# Reading a nanobody interface on RsfS

The surface this nanobody covers on the ribosomal silencing factor RsfS, from Spirochaetota, brings together aromatic and aliphatic side chains from a helix, a strand and nearby loops, with charged residues around them.

Target sequence: MEKTVSLRDAAVQLGKLVQDHKGVDVVVLDVTGRNSWADYFVIATVTSGAHSRGLQKNIYEQLKALDLEIHPARRKLPDGDEWTLIDLGPVIVHLMTPMARGFYDLEKLWFGAPNLLAE

Starting nanobody: QVQLQESGGGLVQPGGSLRLSCAASGSLFDVIAMGWYRQAPGKQREPVAISWGPGGMNYAEPVKGRFTISRDNAQNKVYLQMNSLKPEDTAVYYCWLLRPDDTPPSWGQGTQVTVSS

The two are predicted to dock like this:
Amino acid sequence: MEKTVSLRDAAVQLGKLVQDHKGVDVVVLDVTGRNSWADYFVIATVTSGAHSRGLQKNIYEQLKALDLEIHPARRKLPDGDEWTLIDLGPVIVHLMTPMARGFYDLEKLWFGAPNLLAE
Amino acid sequence: QVQLQESGGGLVQPGGSLRLSCAASGSLFDVIAMGWYRQAPGKQREPVAISWGPGGMNYAEPVKGRFTISRDNAQNKVYLQMNSLKPEDTAVYYCWLLRPDDTPPSWGQGTQVTVSS
């Protein structure tokens, strides 16, 4: 079966899915060519542990449709409520509380990277 | 909680070099991310360099080409080699790491780096 969904489009659709399920300040950063282990970062703020876990369920339910999968070698995922990382291989999802997102400020590492959800 | 201890800070002239070291009380084998943040007087703490568990590395734009992060898994240490130092690199440098089952990340106490003529 020929793949019709580009990785970029899959990352954007994943970001929109997170927005639709009440993720706050969602960004999809294009980090291709910036010496990272991934091509796209989806970063969003969550309001509670329950919200984070609900978002995770929604993301997992859509992976097949987006032609994504959890990276087989890294199935062990962080289980804290403040910062959840979902490793989908070339796409990495970060779900963080407002305090964690502001404190760690990971987005500064990719200063100048395009935000594909700007607009 | 893993304990982190930084060392190697000090006073250095512009153009000089320093090597920061961070000793961890536990294994680095399955760490998701580790690296260095810095905080200059009157500014917010900012990321400098991150080493990701799979082996990728990211550097903040002002330090690219001048700073190199590395690790020694046998000694459970993370290093930051800082070359061509500038006055704007003056800050307290903090080591940190993120483990799979320990959020938020662990932090060290920081080590002062001062670059002045």

All structures and binding effects here are computed, not measured, and may be mistaken. Numbering runs sequentially along each chain, without an antibody scheme. Residues belong to the nanobody, whose binding loops are CDR1, CDR2 and CDR3, unless marked as the target's. Each round modifies the running best, initially the starting nanobody, and is compared with it.

## CDR2 and CDR3 around the target's tryptophans

Problem 1. Asn58 packs on target Trp110, Met57 grazes target Asn35, and Asp102 has no steady contact. What happens to predicted binding with Met57Ile, Asn58Ser and Asp102Asn?

Solution. It is roughly unchanged, so the running best stays. The variant has no reliable pose, which leaves its contacts unknown.

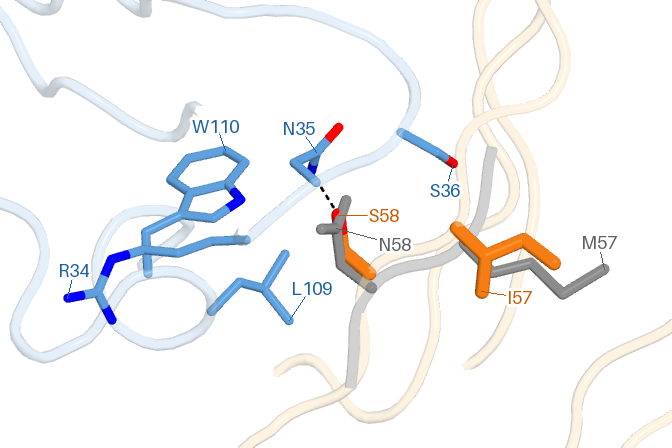
Asn58Ser and Met57Ile near target Asn35, Leu109 and Trp110, with old side chains gray, new ones orange and target residues blue. Dashes in these pictures mark polar contacts in a single prediction; only those that persist from model to model count as bonds in the text.

Problem 2. Trp52 packs on target Trp37 and Trp110, while Pro104 brushes target Glu82 and Tyr104. Do Trp52Arg and Pro104Gly leave predicted binding intact?

Solution. No, they impair it, and no pose is dependable. Arginine probably suits this aromatic patch poorly, though glycine may also loosen CDR3.

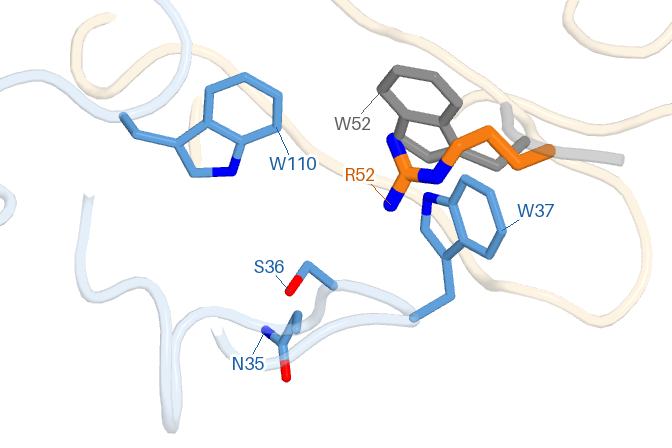
Trp52Arg, overlaid on the earlier pose, near target Trp37 and Trp110.

Problem 3. Asp101 lightly touches target Asp79, and Thr103 skims target Gly80, Glu82 and Trp83. Do Asp101Gln and Thr103Ile make a better predicted binder?

Solution. No, it is much the same, and neither is kept. Ile103 packs on target Pro78 and Trp83, while Gln101 finds no steady partner. Added nonpolar contact need not bring a gain.

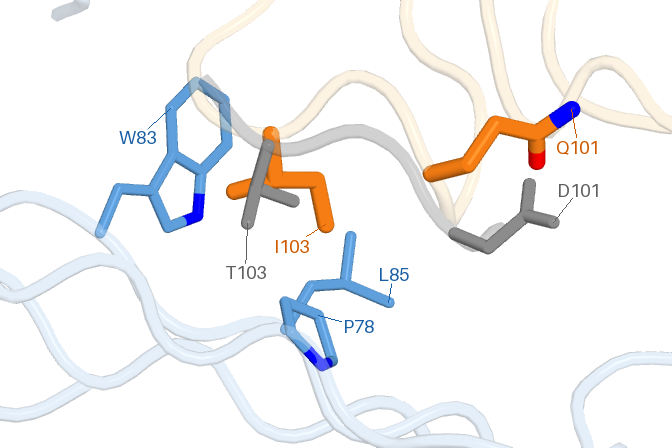
Thr103Ile and Asp101Gln near target Pro78 and Trp83, with the old binder overlaid on the new pose.

Problem 4. Pro100 grazes target Asp79, and Pro105 packs on target Trp83 and Tyr104. Do Pro100Arg and Pro105Asp improve complementarity with the target?

Solution. No, predicted binding worsens, and the pose is uncertain. Losing both prolines may relax CDR3, and aspartate is an unlikely partner for aromatic faces.

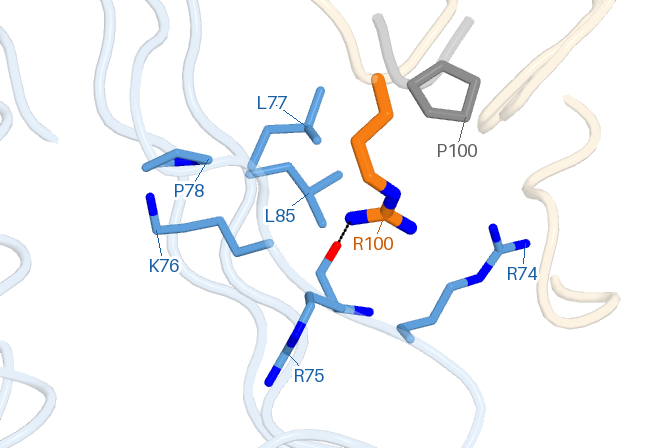
Pro100Arg near target Arg74, Arg75, Lys76 and Pro78.

Problem 5. Ala33 has no steady contact, and Pro100 only brushes target Asp79. Would Ala33Ile and Pro100Glu help or hurt the predicted interaction?

Solution. Neither, really, so the running best stands. Ile33 packs on target Trp83 and Glu100 on target Lys76. Both pairings look chemically reasonable, yet bring no clear benefit.

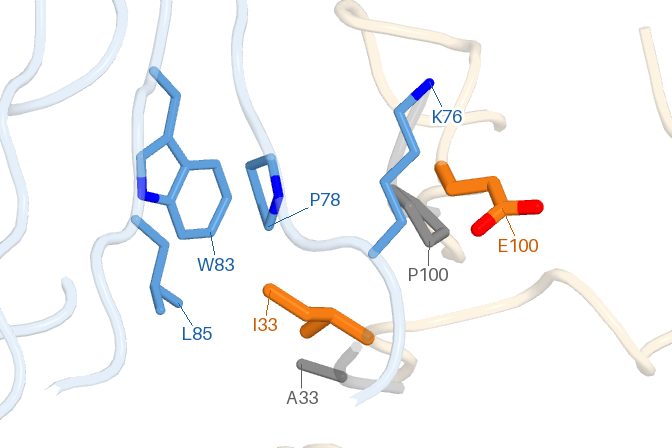
Pro100Glu and Ala33Ile near target Lys76 and Trp83.

## Around target Leu109, Trp110 and Tyr104

Problem 6. Asn58 rests on target Trp110, Pro100 skims target Asp79, and Thr103 grazes target Gly80, Glu82 and Trp83. What happens to predicted binding with Asn58His, Pro100Val and Thr103Leu?

Solution. It weakens, and the variant cannot be placed confidently. Histidine may be too bulky at 58, but either CDR3 replacement could be responsible.

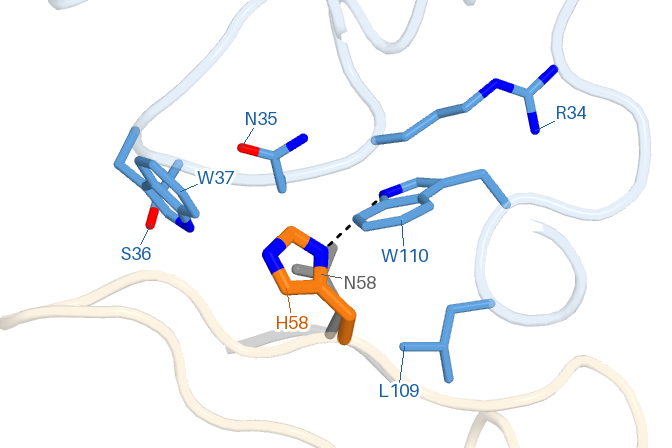
Asn58His near target Asn35, Trp37, Leu109 and Trp110.

Problem 7. Ile50 packs on target Leu109, and Asp101 just reaches target Asp79. Do Ile50Glu and Asp101Gly leave predicted binding intact?

Solution. No, they impair it. No trustworthy pose emerges, but pressing a carboxylate against leucine would plausibly cost hydration without supplying a polar partner.

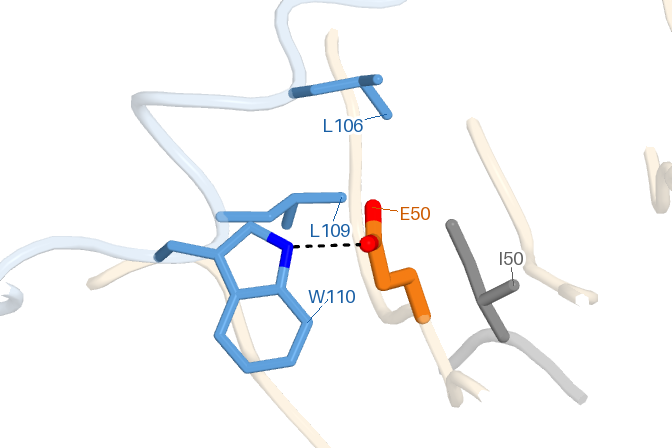
Ile50Glu near target Leu106, Leu109 and Trp110.

Problem 8. Pro54 packs on target Trp37 and Arg74. Thr103 skims target Gly80, Glu82 and Trp83, and Pro104 brushes target Glu82 and Tyr104. Do Pro54Ser, Thr103Tyr and Pro104Met make a better predicted binder?

Solution. No, a worse one, with no settled pose. The prolines may hold their loops in shape, an advantage that larger side chains would not necessarily replace.

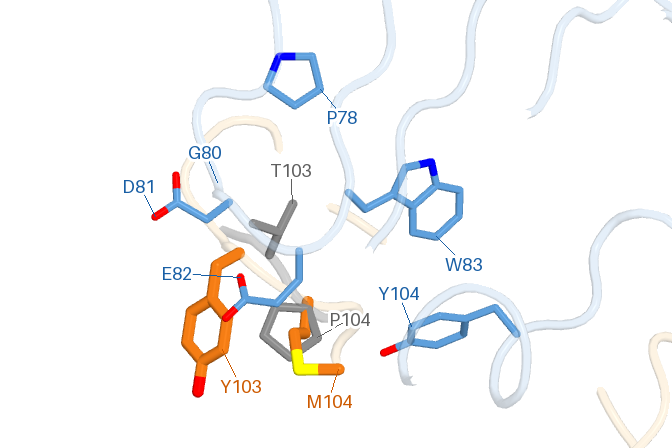
Thr103Tyr and Pro104Met, overlaid on the earlier pose, near target Glu82, Trp83 and Tyr104.

Problem 9. Gly56 grazes target Trp37, while Pro105 lies against target Trp83 and Tyr104. Do Gly56Leu and Pro105Glu improve complementarity?

Solution. No, predicted binding worsens, and the contacts are unresolved. As in round 4, an acid at 105 accompanies a loss, suggesting that these rings prefer a nonpolar neighbor. Neither round isolates that replacement.

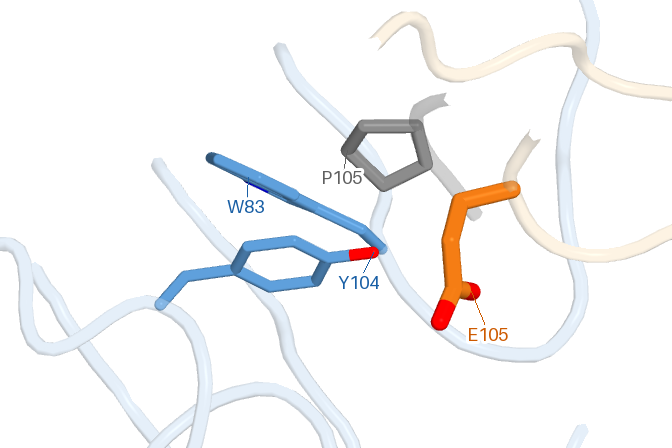
Pro105Glu near target Trp83 and Tyr104.

## CDR2 between target Trp37 and the Lys76 loop

Problem 10. Ile32 packs on target Pro78, Gly56 brushes target Trp37, and Asn58 rests on target Trp110. Would Ile32Val, Gly56Tyr and Asn58Ser help or hurt the predicted interaction?

Solution. They help, and all three enter the running best. The pose shifts: Val32 packs on target Lys76, Leu77 and Pro78, Tyr56 lies on target Trp37, and Ser58 lightly touches target Asn35, Trp37 and Leu109. Arg45 gains a hydrogen bond to the backbone of target Phe103, while Trp96 leaves target Trp83. An added aromatic face and two smaller side chains may seat the binder better, but their shares cannot be separated.

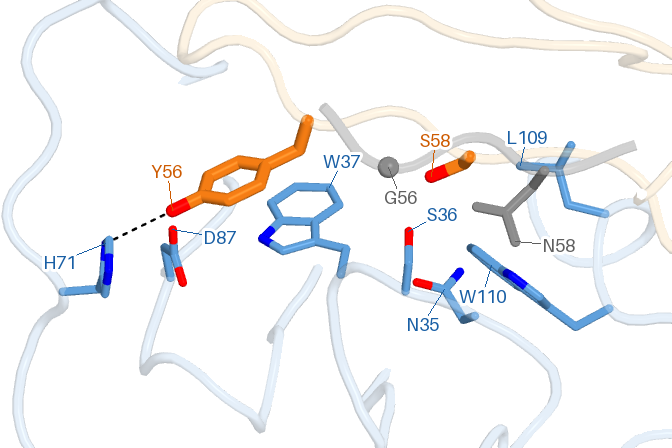
Asn58Ser and Gly56Tyr near target Asn35, Trp37 and Leu109.

Problem 11. Trp52 now packs on target Trp37, Trp83, Leu85 and Leu106, and Leu98 on target Trp83. What happens to predicted binding with Trp52Met and Leu98Val?

Solution. It becomes far weaker, with no credible pose. Both replacements are nonpolar but smaller, and probably leave gaps. Together with round 2, this suggests that the broad tryptophan ring matters.

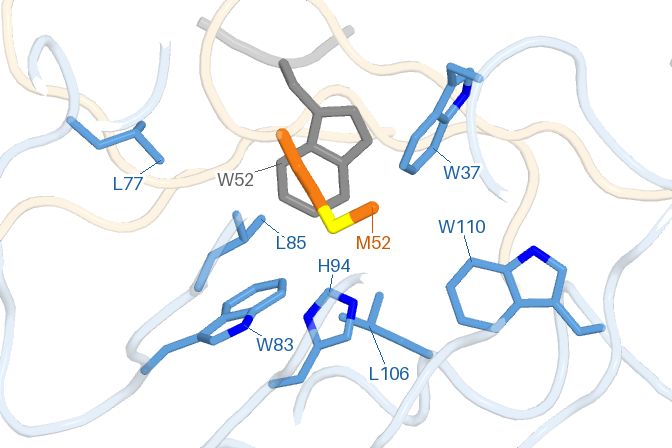
Trp52Met near target Trp37, Trp83, Leu85 and Leu106.

Problem 12. Gly53 skims target Arg75 and Lys76, and Pro54 packs on target Leu77. Do Gly53Asp and Pro54Tyr leave predicted binding intact?

Solution. No, they impair it. Neither new residue makes steady contact, despite the positive charges near Asp53. The pose shifts, Trp52 leaves target Leu85, and Arg45 and Lys64 lose hydrogen bonds to the target's backbone. The glycine and proline may shape the CDR2 turn.

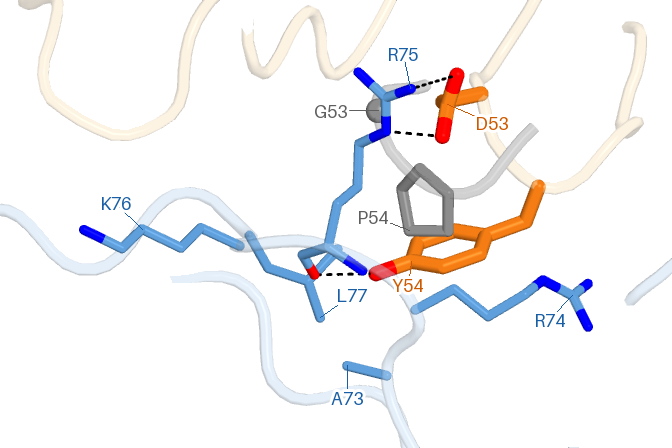
Pro54Tyr and Gly53Asp near target Arg75, Lys76 and Leu77.

Problem 13. Gly53 grazes target Arg75 and Lys76, Tyr56 packs on target Trp37, and Ser58 brushes target Asn35, Trp37 and Leu109. Do Gly53Asp, Tyr56Gln and Ser58Lys make a better predicted binder?

Solution. No, a far worse one, whose placement is unclear. Besides altering the turn, the variant loses an aromatic ring and puts a long charged chain near nonpolar residues. Any of these could contribute.

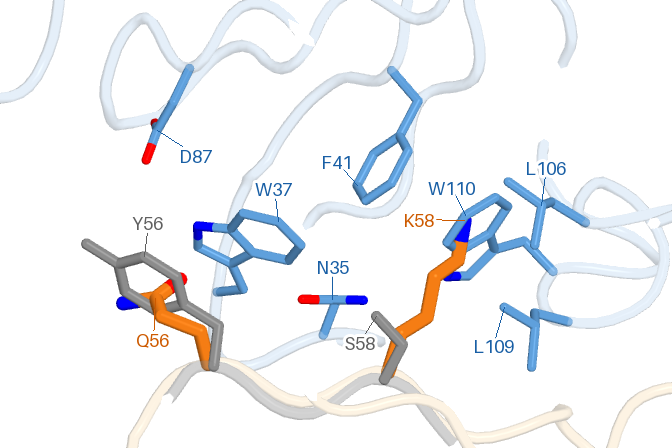
Ser58Lys and Tyr56Gln, overlaid on the earlier pose, near target Asn35, Trp37 and Leu109.

Problem 14. Gly53 skims target Arg75 and Lys76, Tyr59 grazes target Leu109, and Pro100 packs on target Lys76. Do Gly53Val, Tyr59Pro and Pro100Ile improve complementarity?

Solution. No, predicted binding worsens sharply, leaving no reliable pose. Each replacement changes backbone freedom, and proline also removes a backbone hydrogen-bond donor, so distorted loops are a plausible cause.

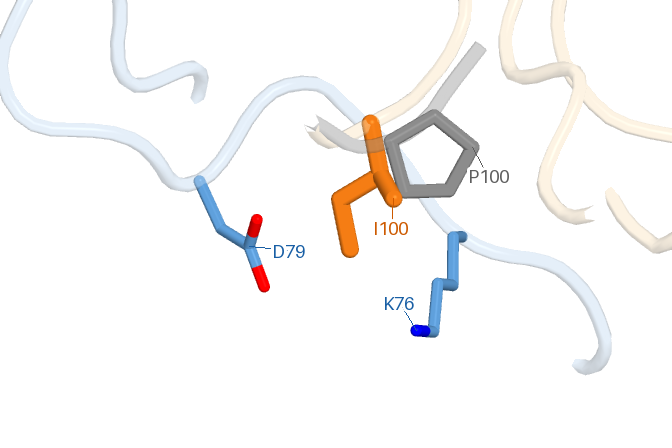
Pro100Ile, overlaid on the earlier pose, near target Lys76 and Asp79.

## CDR1 and the neighboring loops

Problem 15. Neither Leu28 nor Asp101 steadily touches the target in the running best. Would Leu28Ile and Asp101Gly help or hurt the predicted interaction?

Solution. They help greatly, and both are carried forward. Neither makes steady contact afterward, so direct interactions do not explain the gain. Elsewhere, Ala33 meets target Trp83 and Trp52 adds target Pro78 and His94, while Pro54, Pro100 and Pro105 lose some packing. The loops may settle differently. Asp101Gly also appears in round 7, which hints that Ile50Glu causes that loss, although the backgrounds differ.

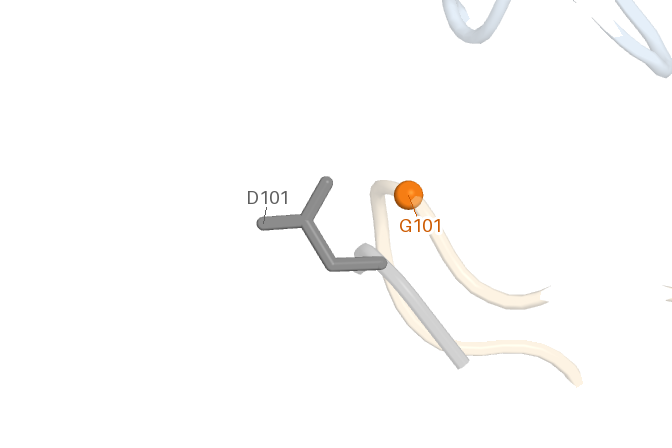
Asp101Gly, with no target residue close enough to be drawn.

Problem 16. Asp30 brushes target Lys76, and Val32 packs on target Lys76, Leu77 and Pro78. What happens to predicted binding with Asp30Gln and Val32Ile?

Solution. It gets much weaker, and the pose is indeterminate. Isoleucine, the original residue, may be too large for the present fit. Losing a negative charge near the lysine could also matter.

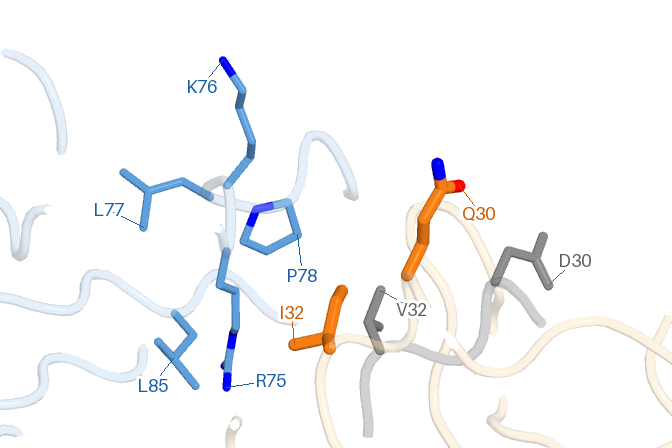
Val32Ile and Asp30Gln near target Lys76, Leu77 and Pro78.

Problem 17. Val32 lies along target Lys76, Leu77 and Pro78. Tyr56 packs on target Trp37 and Arg75, hydrogen bonding to the latter, and Pro104 packs on target Ala100, Phe103 and Tyr104. Do Val32Ile, Tyr56Arg and Pro104Ala leave predicted binding intact?

Solution. No, they impair it severely. In a shifted pose, Arg56 still packs on target Trp37, forms a salt bridge with target Asp87 and hydrogen bonds to the backbone of target Gly89. Ile32 trades its packing for a backbone hydrogen bond to target Arg74, Ala104 merely grazes target Glu82, and Trp52 leaves target Pro78. The new polar bonds apparently cannot repay the lost fit.

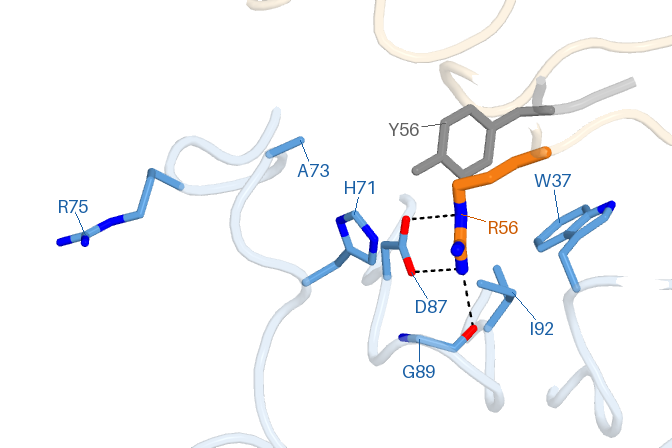
Tyr56Arg near target Trp37, Arg75, Asp87 and Gly89.

Problem 18. Tyr56 packs on target Trp37 and Arg75 and hydrogen bonds to that arginine. The Met57 backbone hydrogen bonds to target Trp37, and Thr103 skims target Glu82. Do Tyr56Trp, Met57Thr and Thr103Ile make a better predicted binder?

Solution. No, a much worse one, without a convincing pose. Thr103Ile is tolerated in round 3, so suspicion leans toward CDR2. Tryptophan is bulkier than tyrosine and lacks its hydroxyl, and threonine may disturb the adjoining backbone.

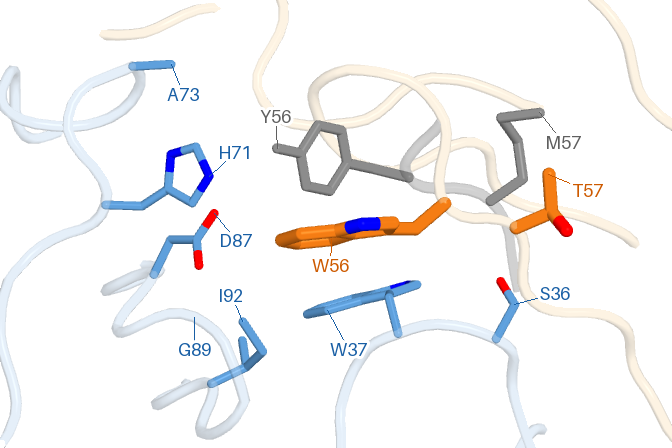
Tyr56Trp and Met57Thr near target Trp37, His71 and Asp87.

Problem 19. Asp30 grazes target Lys76. Ile50 and Ser58 pack on target Leu109, and Ser58 also hydrogen bonds to target Asn35 and Trp37. Do Asp30Glu, Ile50Phe and Ser58Tyr improve complementarity?

Solution. No, predicted binding worsens greatly. Phe50 packs on target Tyr104, Leu106 and Leu109, Tyr58 packs on target Trp37, Phe41, Leu109 and Trp110, and Glu30 brushes target Pro78. However, the serine's hydrogen bonds vanish, the pose shifts, Val32 leaves target Lys76 and Leu77, and Gln44 loses its hydrogen bond to target Lys108. The added bulk probably gains local contact at the expense of the overall fit.

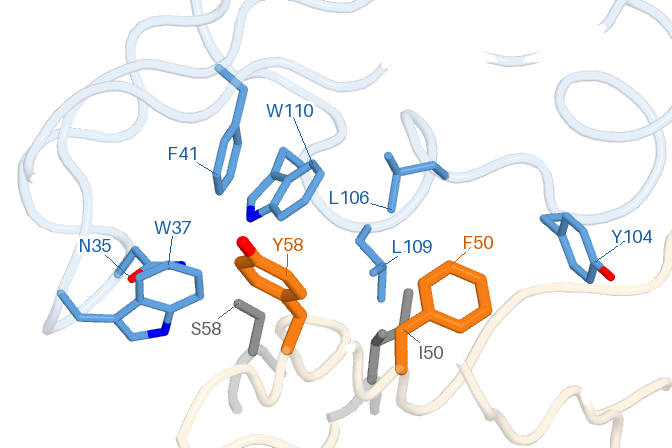
Ser58Tyr and Ile50Phe near target Trp37, Phe41, Leu106 and Leu109.

## The whole interface

The overall best comes from round 15 and carries Leu28Ile, Ile32Val, Gly56Tyr, Asn58Ser and Asp101Gly. It is predicted to bind far better than the starting nanobody, with moderate confidence in the modelled interface.

Final nanobody: QVQLQESGGGLVQPGGSLRLSCAASGSIFDVVAMGWYRQAPGKQREPVAISWGPGYMSYAEPVKGRFTISRDNAQNKVYLQMNSLKPEDTAVYYCWLLRPGDTPPSWGQGTQVTVSS

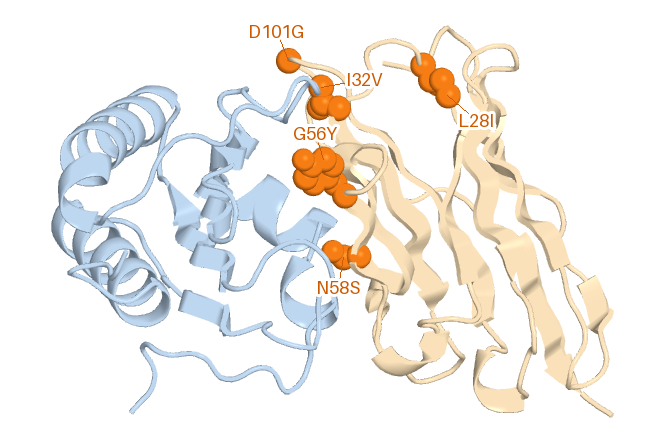
The final complex, with the target pale blue, the binder pale orange and side chains that differ from the start as orange spheres.

The predictions favor a large aromatic anchor with closely fitting neighbors, though every round combines replacements, so individual preferences are inferred. Trp52 is that anchor, packing on target Trp37, Pro78, Trp83, Leu85, His94 and Leu106. Tyr56 supplies a ring for target Trp37 and a hydrogen bond to target Arg75. Position 58 appears to need a small polar side chain for target Asn35 and Trp37. Modest aliphatic residues suit position 32 against the target's Lys76 loop and position 50 against target Leu109.

Tyr37, Trp96, Leu98, Pro104, Pro105 and Trp107 together give nonpolar cover to target Trp83, Phe103 and Tyr104, while framework residues Gln44 and Arg45 hydrogen bond to target Lys108. Away from direct contact, the predictions favor Ile28 and Gly101 as a pair.

They disfavor acids at 50 and 105, extra bulk at 32, 50 and 58, and replacing Trp52, Gly53, Tyr56 or the prolines at 54, 104 and 105. On this surface, a new salt bridge or broader local packing appears worth pursuing only if the surrounding fit survives.